# A helical minibinder against a sigma-70 region 2 domain protein

The starting design is a 94-residue helical minibinder that lays its helices 1 and 3 against an RNA polymerase sigma-70 region 2 domain-containing protein from Telmatocola sphagniphila. The target sequence may be just one domain of that protein.

Target: MLIPMTVPVSIPVLSLEARQQAFVTILPLLETKARFALRDLASPHDREDAVAEVVALAWEHFRQSRPLPASRFIQQIPLFIATVRQRLSSCPV

Starting design: SEIEQELDEIFDDVVEAVMEYDEAKAAGESTAAARKKLRSLNKRLSKLIKRARADYKAAKAAGGKVSAAEVQNKKQVLNEAQKLQRLLQRHYLQ

Binder helix 1 runs from the target's loop residue Arg39, past Phe36, Lys33 and Leu29, to a largely nonpolar patch around Ala70, Phe73 and Ile74. Helix 3 lies alongside, meeting the target from Arg39 to Thr25. All structures and outcomes here are computed, and none has been tested by experiment.

Each design makes one change to the binder of the running best and is compared with it. At first, the running best is the starting design.

## Around the target's Phe36 and Arg39

What does E80R do in helix 3?

Prediction: Computed binding goes down sharply. Binder Glu80 rests against target Phe36, whereas with arginine the binder has no reliable placement on the target. The reversed charge may be unwelcome so near target Arg39, but there are no dependable new contacts to confirm this.

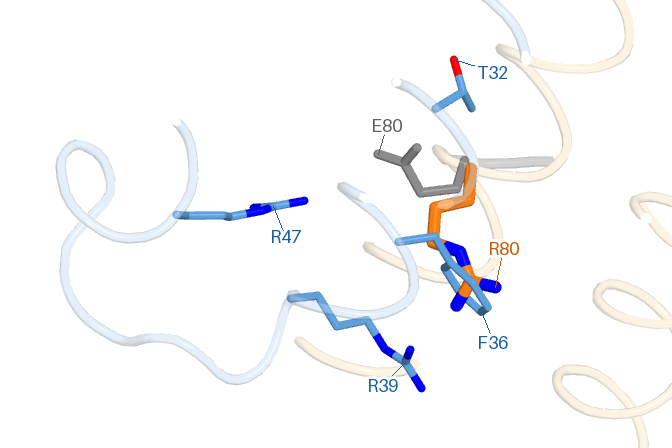
E80R, overlaid on the earlier design's pose near target Thr32, Phe36, Arg39 and Arg47, with the old side chain gray, the new one orange and target residues blue. Dashes in these pictures mark polar contacts in a single prediction; the text follows the consensus of the predictions, so the two can differ.

How does E4D fare, near the start of helix 1?

Prediction: It is predicted to weaken binding. Like Glu4, the shorter Asp4 forms a salt bridge with target Arg39, and it also leans on Phe36. Elsewhere, binder Met19 gains target Ile26, but binder Asn73 loses its hydrogen bond to Arg39. Glutamate's reach may let Arg39 engage both binder helices at once.

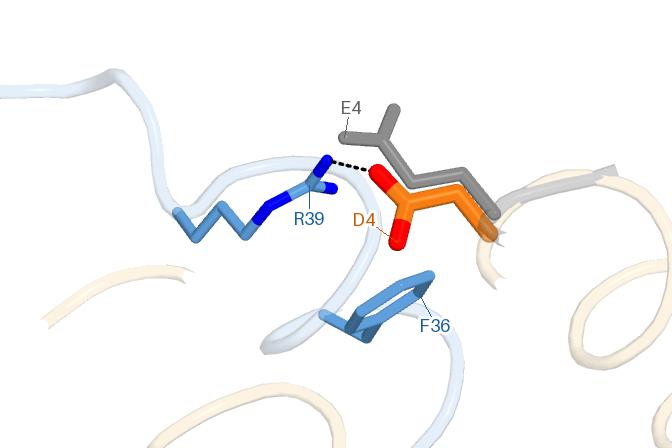
E4D beside target Phe36 and Arg39.

And E4F, with an aromatic ring at that position?

Prediction: Computed binding falls steeply. The ring lies against target Phe36 and Arg39 but cannot form the salt bridge. Binder Asn73 again loses its hydrogen bond, and binder Tyr92 loses its own to the backbone of target Thr25. Nonpolar contact seems a poor substitute for these polar links.

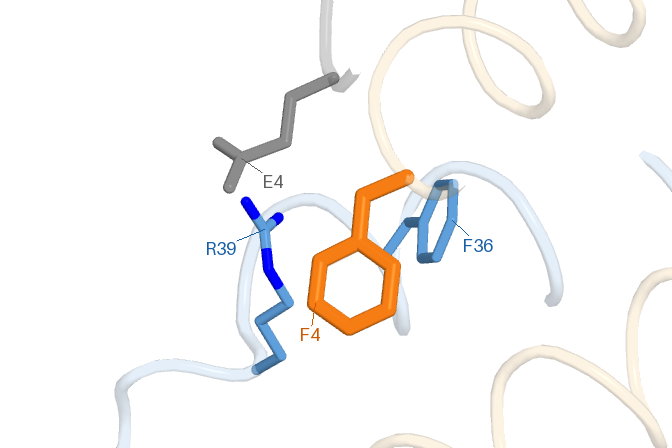
E4F with target Phe36 and Arg39.

## The middle of helix 1

What happens when F11S swaps a large side chain for a small one?

Prediction: The change is predicted to strengthen binding, and this design becomes the running best. Binder Phe11 sits against target Thr32 and Lys33, while serine only grazes Lys33. Binder Glu16 gains target Ser71, and binder Val15 loses Leu29. These contacts do not readily explain the gain, though removing the ring may let the helix settle more comfortably.

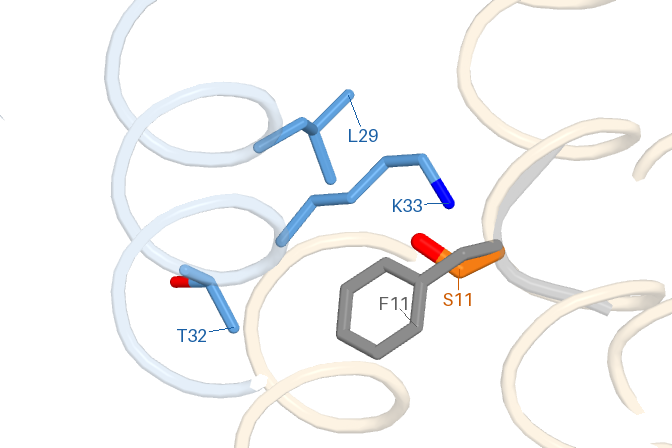
F11S near target Leu29, Thr32 and Lys33.

What comes of V15A, one turn further along?

Prediction: A large drop in computed binding follows. Binder Val15 nestles against target Ile74, and with alanine no convincing complex emerges. Valine's branched side chain probably fills a nonpolar space that a lone methyl group cannot.

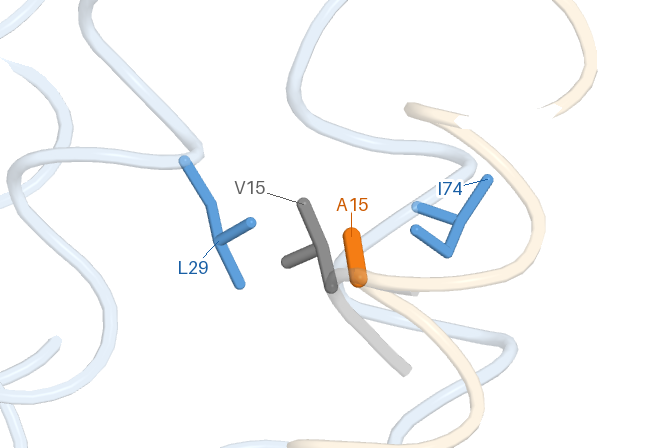
V15A between target Leu29 and Ile74.

How does the neighboring position take E16D?

Prediction: This change is predicted to weaken binding greatly. Binder Glu16 lies across target Ala70, Ser71 and Ile74, but the aspartate version has no settled position on the target. Since the charge is unchanged, length may be what matters: aspartate offers less carbon chain to this surface and is also less suited to a helix.

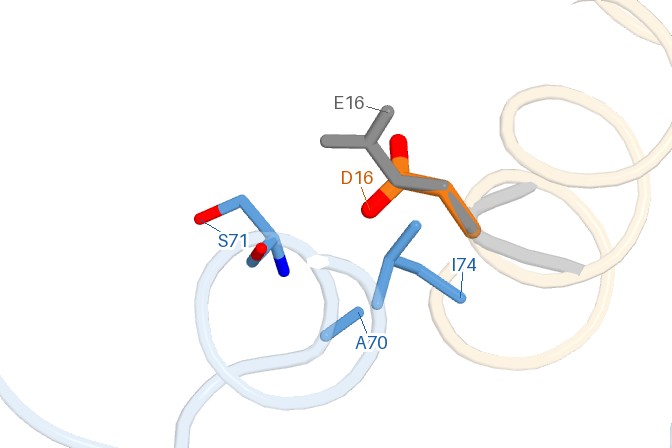
E16D facing target Ala70, Ser71 and Ile74.

What is the effect of D12S, which removes a charge?

Prediction: Computed binding stays about level, so the running best keeps Asp12. That aspartate forms a salt bridge with target Lys33 and touches Ile74, while serine offers a hydrogen bond to Lys33. Binder Val15 gains target Leu30, and binder Lys83 loses Thr32. A short polar partner for Lys33 appears to be enough here.

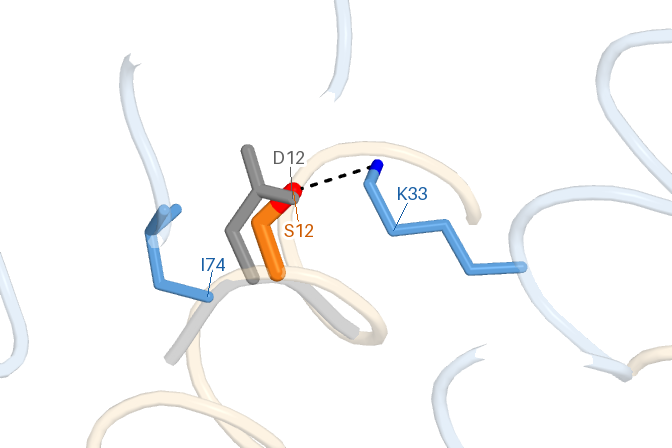
D12S next to target Lys33 and Ile74.

What about D12E, which keeps the charge and adds length?

Prediction: Computed binding goes down by a wide margin. Where Asp12 fits against target Lys33 and Ile74, glutamate leaves the binder's placement uncertain. Taken with the serine result, this suggests that position 12 is more sensitive to length than to charge.

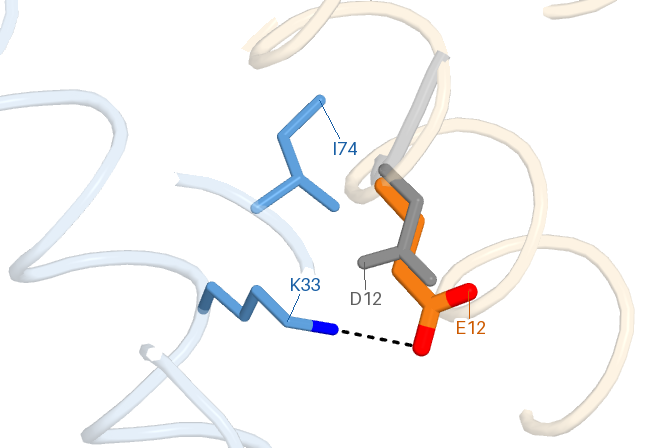
E replacing D in D12E, shown with target Lys33 and Ile74.

## The target helix from Thr25 to Thr32

How does L87E play out in helix 3?

Prediction: It is predicted to weaken binding. Binder Leu87 covers target Pro28 and Leu29. Glutamate keeps the Pro28 contact and makes a hydrogen bond to Thr32, but gives up Leu29. The new bond probably does not repay the lost hydrophobic contact and the cost of bringing a charge to a nonpolar surface.

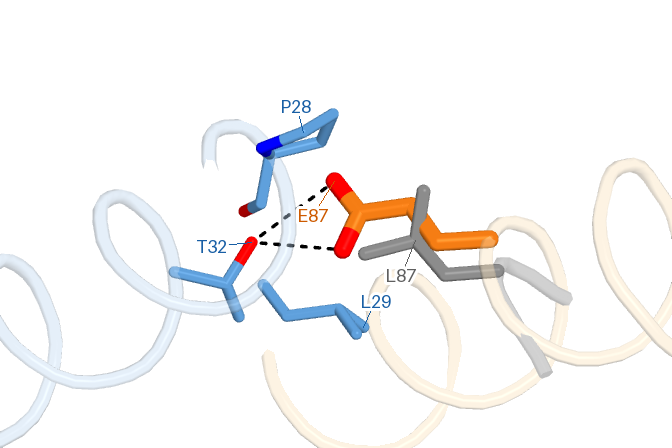
L87E against target Pro28, Leu29 and Thr32.

What does D22Q bring, late in helix 1?

Prediction: Computed binding goes up, and the running best now carries F11S + D22Q. Aspartate and glutamine both rest on target Thr25, while binder Val15 regains target Leu29. The local contact alone does not explain the improvement. Glutamine is neutral and more at home in a helix, which may help seat this end of the binder.

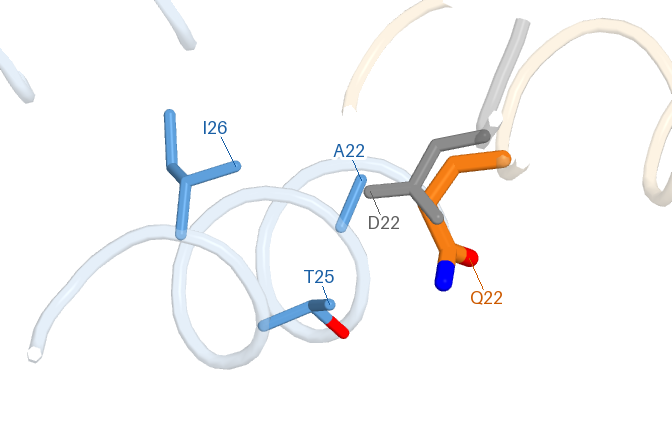
D22Q near target Ala22, Thr25 and Ile26.

## The patch around the target's Ala70, and the rim

What follows from E16P?

Prediction: Proline is predicted to weaken binding severely. In the running best, Glu16 contacts target Ala70 and Ile74, but the proline version finds no trustworthy binding arrangement. Proline lacks both the reach and the backbone amide hydrogen, so it probably distorts helix 1 in the midst of the interface.

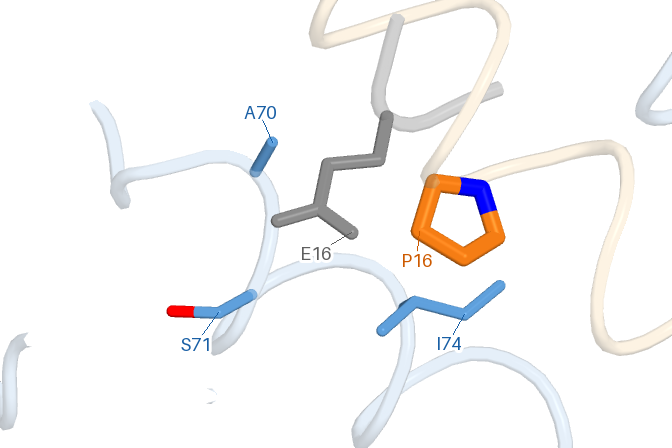
E16P with target Ala70, Ser71 and Ile74.

How does K83R do, on helix 3?

Prediction: Computed binding is essentially unchanged, and Lys83 stays. Either side chain only brushes target Thr32. Binder Gln76 gains contact with target Arg39 and binder Glu80 a hydrogen bond to Thr32, without any net benefit. A position at the rim seems to accept either long, positive residue.

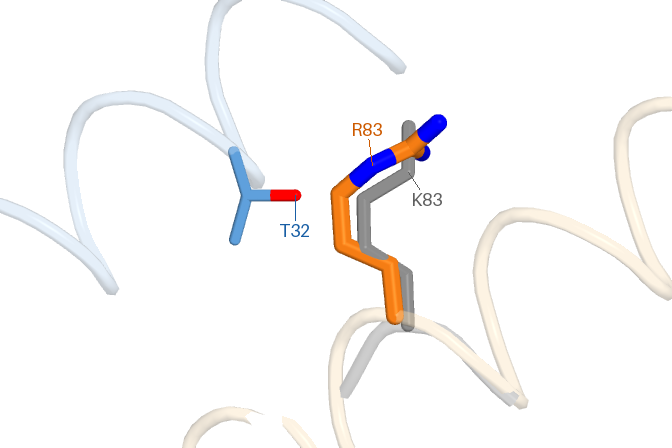
K83R beside target Thr32.

Where does M19F lead?

Prediction: Computed binding goes down. Binder Met19 reaches into a cluster of target Ile26, Phe62, Ala70 and Phe73. Phenylalanine keeps these and adds Ala22, but binder Val18 shifts from target Leu29 to Thr25, and binder Gln22 loses Thr25. The rigid ring may push its neighbors out of place where flexible methionine adapts.

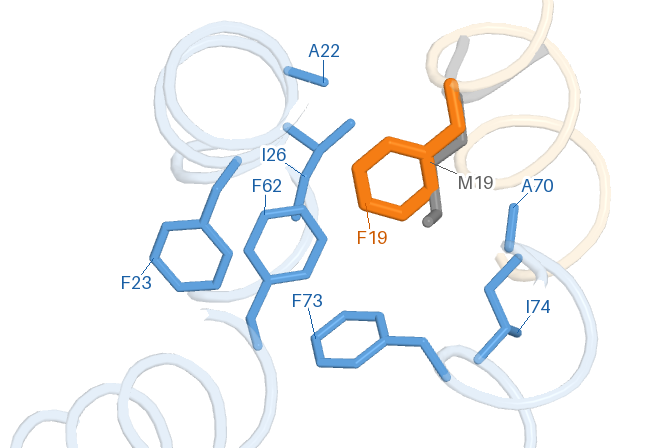
M19F among target Ala22, Phe23, Ile26, Phe62, Ala70, Phe73 and Ile74.

What is the result of E16M?

Prediction: Methionine is predicted to strengthen binding, so it joins the running best, now F11S + E16M + D22Q. It keeps glutamate's contacts with target Ala70 and Ile74 and also reaches Ser71. A long, uncharged, helix-friendly side chain plausibly suits this largely nonpolar surface, supplying the reach that aspartate and proline lack without glutamate's carboxylate.

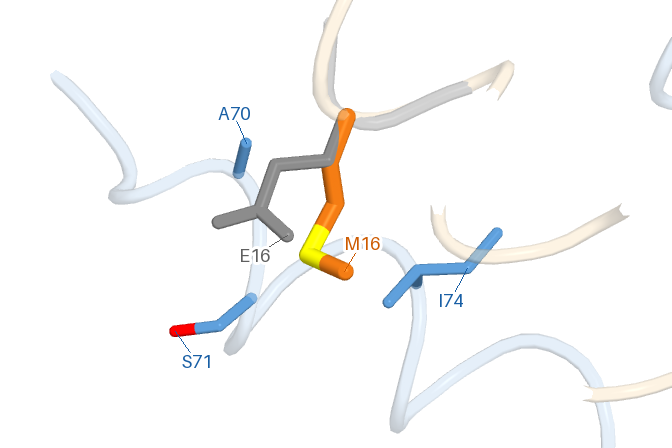
E16M across target Ala70, Ser71 and Ile74.

What happens with E23Y, further along helix 1?

Prediction: There is little movement in computed binding, and the change is not carried forward. Binder Glu23 has no lasting contact with the target. Tyrosine reaches target Leu14 and makes a hydrogen bond to the backbone of Leu68, while binder Gln22 gains target Ala22. Why these additions bring no gain is unclear from the contacts.

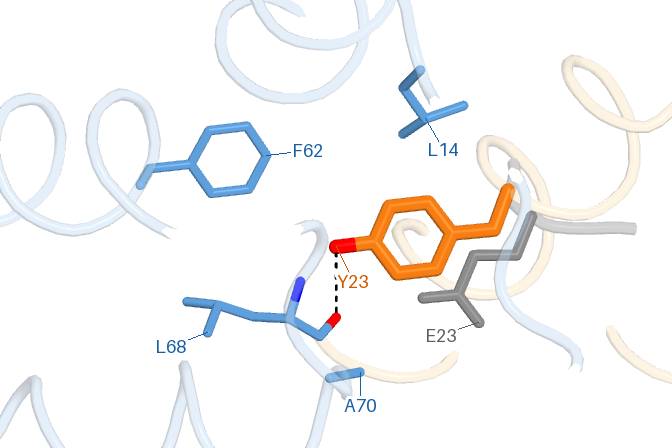
E23Y near target Leu14, Phe62, Leu68 and Ala70.

## Along the binding face of helix 1

What does L7M do?

Prediction: Computed binding holds roughly steady, so Leu7 remains. In the running best, leucine only skims target Phe36. Methionine makes fuller contact, and binder Glu4 also meets that ring, but binder Ser11 loses the hydrogen bond and close contact it has by now with target Lys33. The gains and losses may cancel.

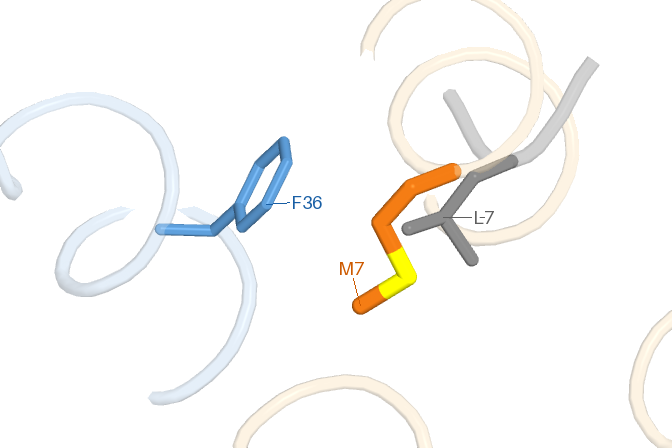
L7M next to target Phe36.

How does M19R fare?

Prediction: It is predicted to weaken binding substantially. Arginine keeps methionine's contacts with target Ile26, Ala70 and Phe73, touches Phe62 and forms a hydrogen bond to the backbone of Leu68. Binder Val15 gains target Ile26 and Phe73, and binder Gln22 trades Thr25 for a hydrogen bond to the backbone of Ala22, while binder Met16 loses Ser71. As with phenylalanine, a larger residue seems to shift its neighbors, and burying a charge probably adds to the cost.

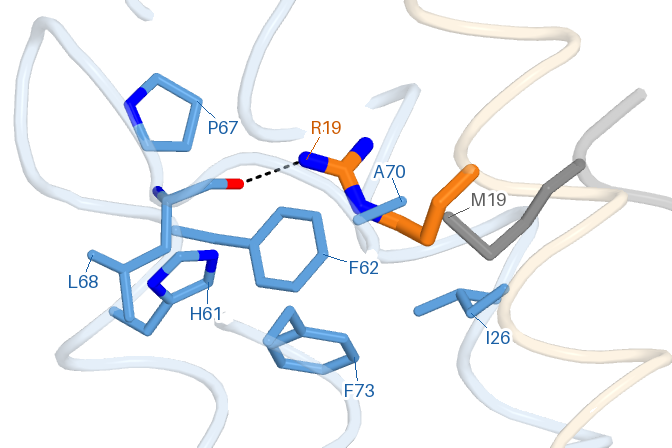
M19R among target Ile26, His61, Phe62, Pro67, Leu68, Ala70 and Phe73.

What does M16D do to the running best?

Prediction: Computed binding drops heavily. Binder Met16 spans target Ala70, Ser71 and Ile74, whereas aspartate loses Ala70 and hardly reaches the others. Binder Ser11 also loses close contact with target Lys33. This agrees with E16D and again suggests that a short, charged side chain cannot cover this surface.

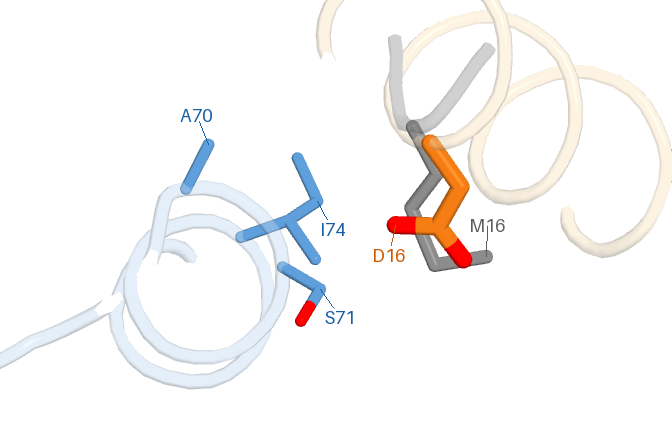
M16D facing target Ala70, Ser71 and Ile74.

## The whole interface

The best design overall is F11S + E16M + D22Q. Its computed binding is far stronger than that of the starting design, and its interface is predicted with confidence.

Final design: SEIEQELDEISDDVVMAVMEYQEAKAAGESTAAARKKLRSLNKRLSKLIKRARADYKAAKAAGGKVSAAEVQNKKQVLNEAQKLQRLLQRHYLQ

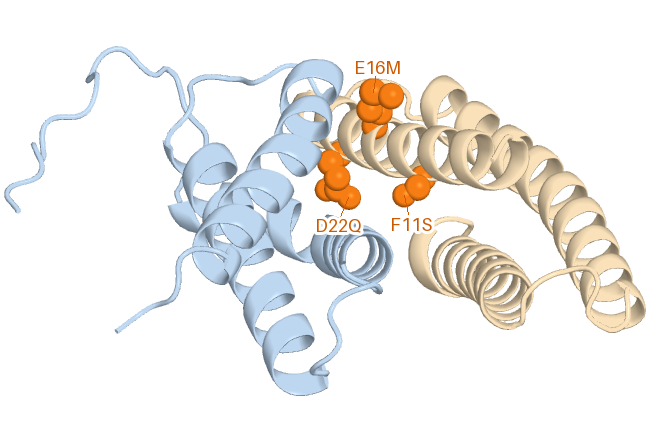
The final complex, with the target pale blue, the binder pale orange and the side chains that differ from the start as orange spheres.

The predictions favor a nonpolar center of well-fitted side chains. Binder Val15 meets target Leu29, Leu30 and Ile74, and Leu87 covers Pro28, Leu29 and Thr32. Flexible methionine suits both position 16, across target Ala70, Ser71 and Ile74, and position 19, against Ile26, Ala70 and Phe73. Binder Val14, Val18 and Tyr92 add to this surface, though they are not varied here.

Around that center, the predictions favor polar residues of the right length. Target Arg39 pairs with binder Glu4 and Asn73, with Glu80 nearby on Phe36. Target Lys33 is met by binder Asp8, a small Ser11 and a short residue at 12, either aspartate or serine. Glutamine is preferred to aspartate at binder position 22, beside target Thr25. Binder positions 7, 23 and 83 tolerate the replacements tried, without predicted gain.

The changes to avoid, by these predictions, are shrinking binder Val15, lengthening Asp12 to glutamate, placing aspartate or proline at 16, shortening Glu4 or making it aromatic, putting arginine at 80, crowding position 19, and bringing charge to 19 or 87. Extra contacts alone are a poor guide, since the predictions favor side chains that fit while leaving their neighbors' contacts intact.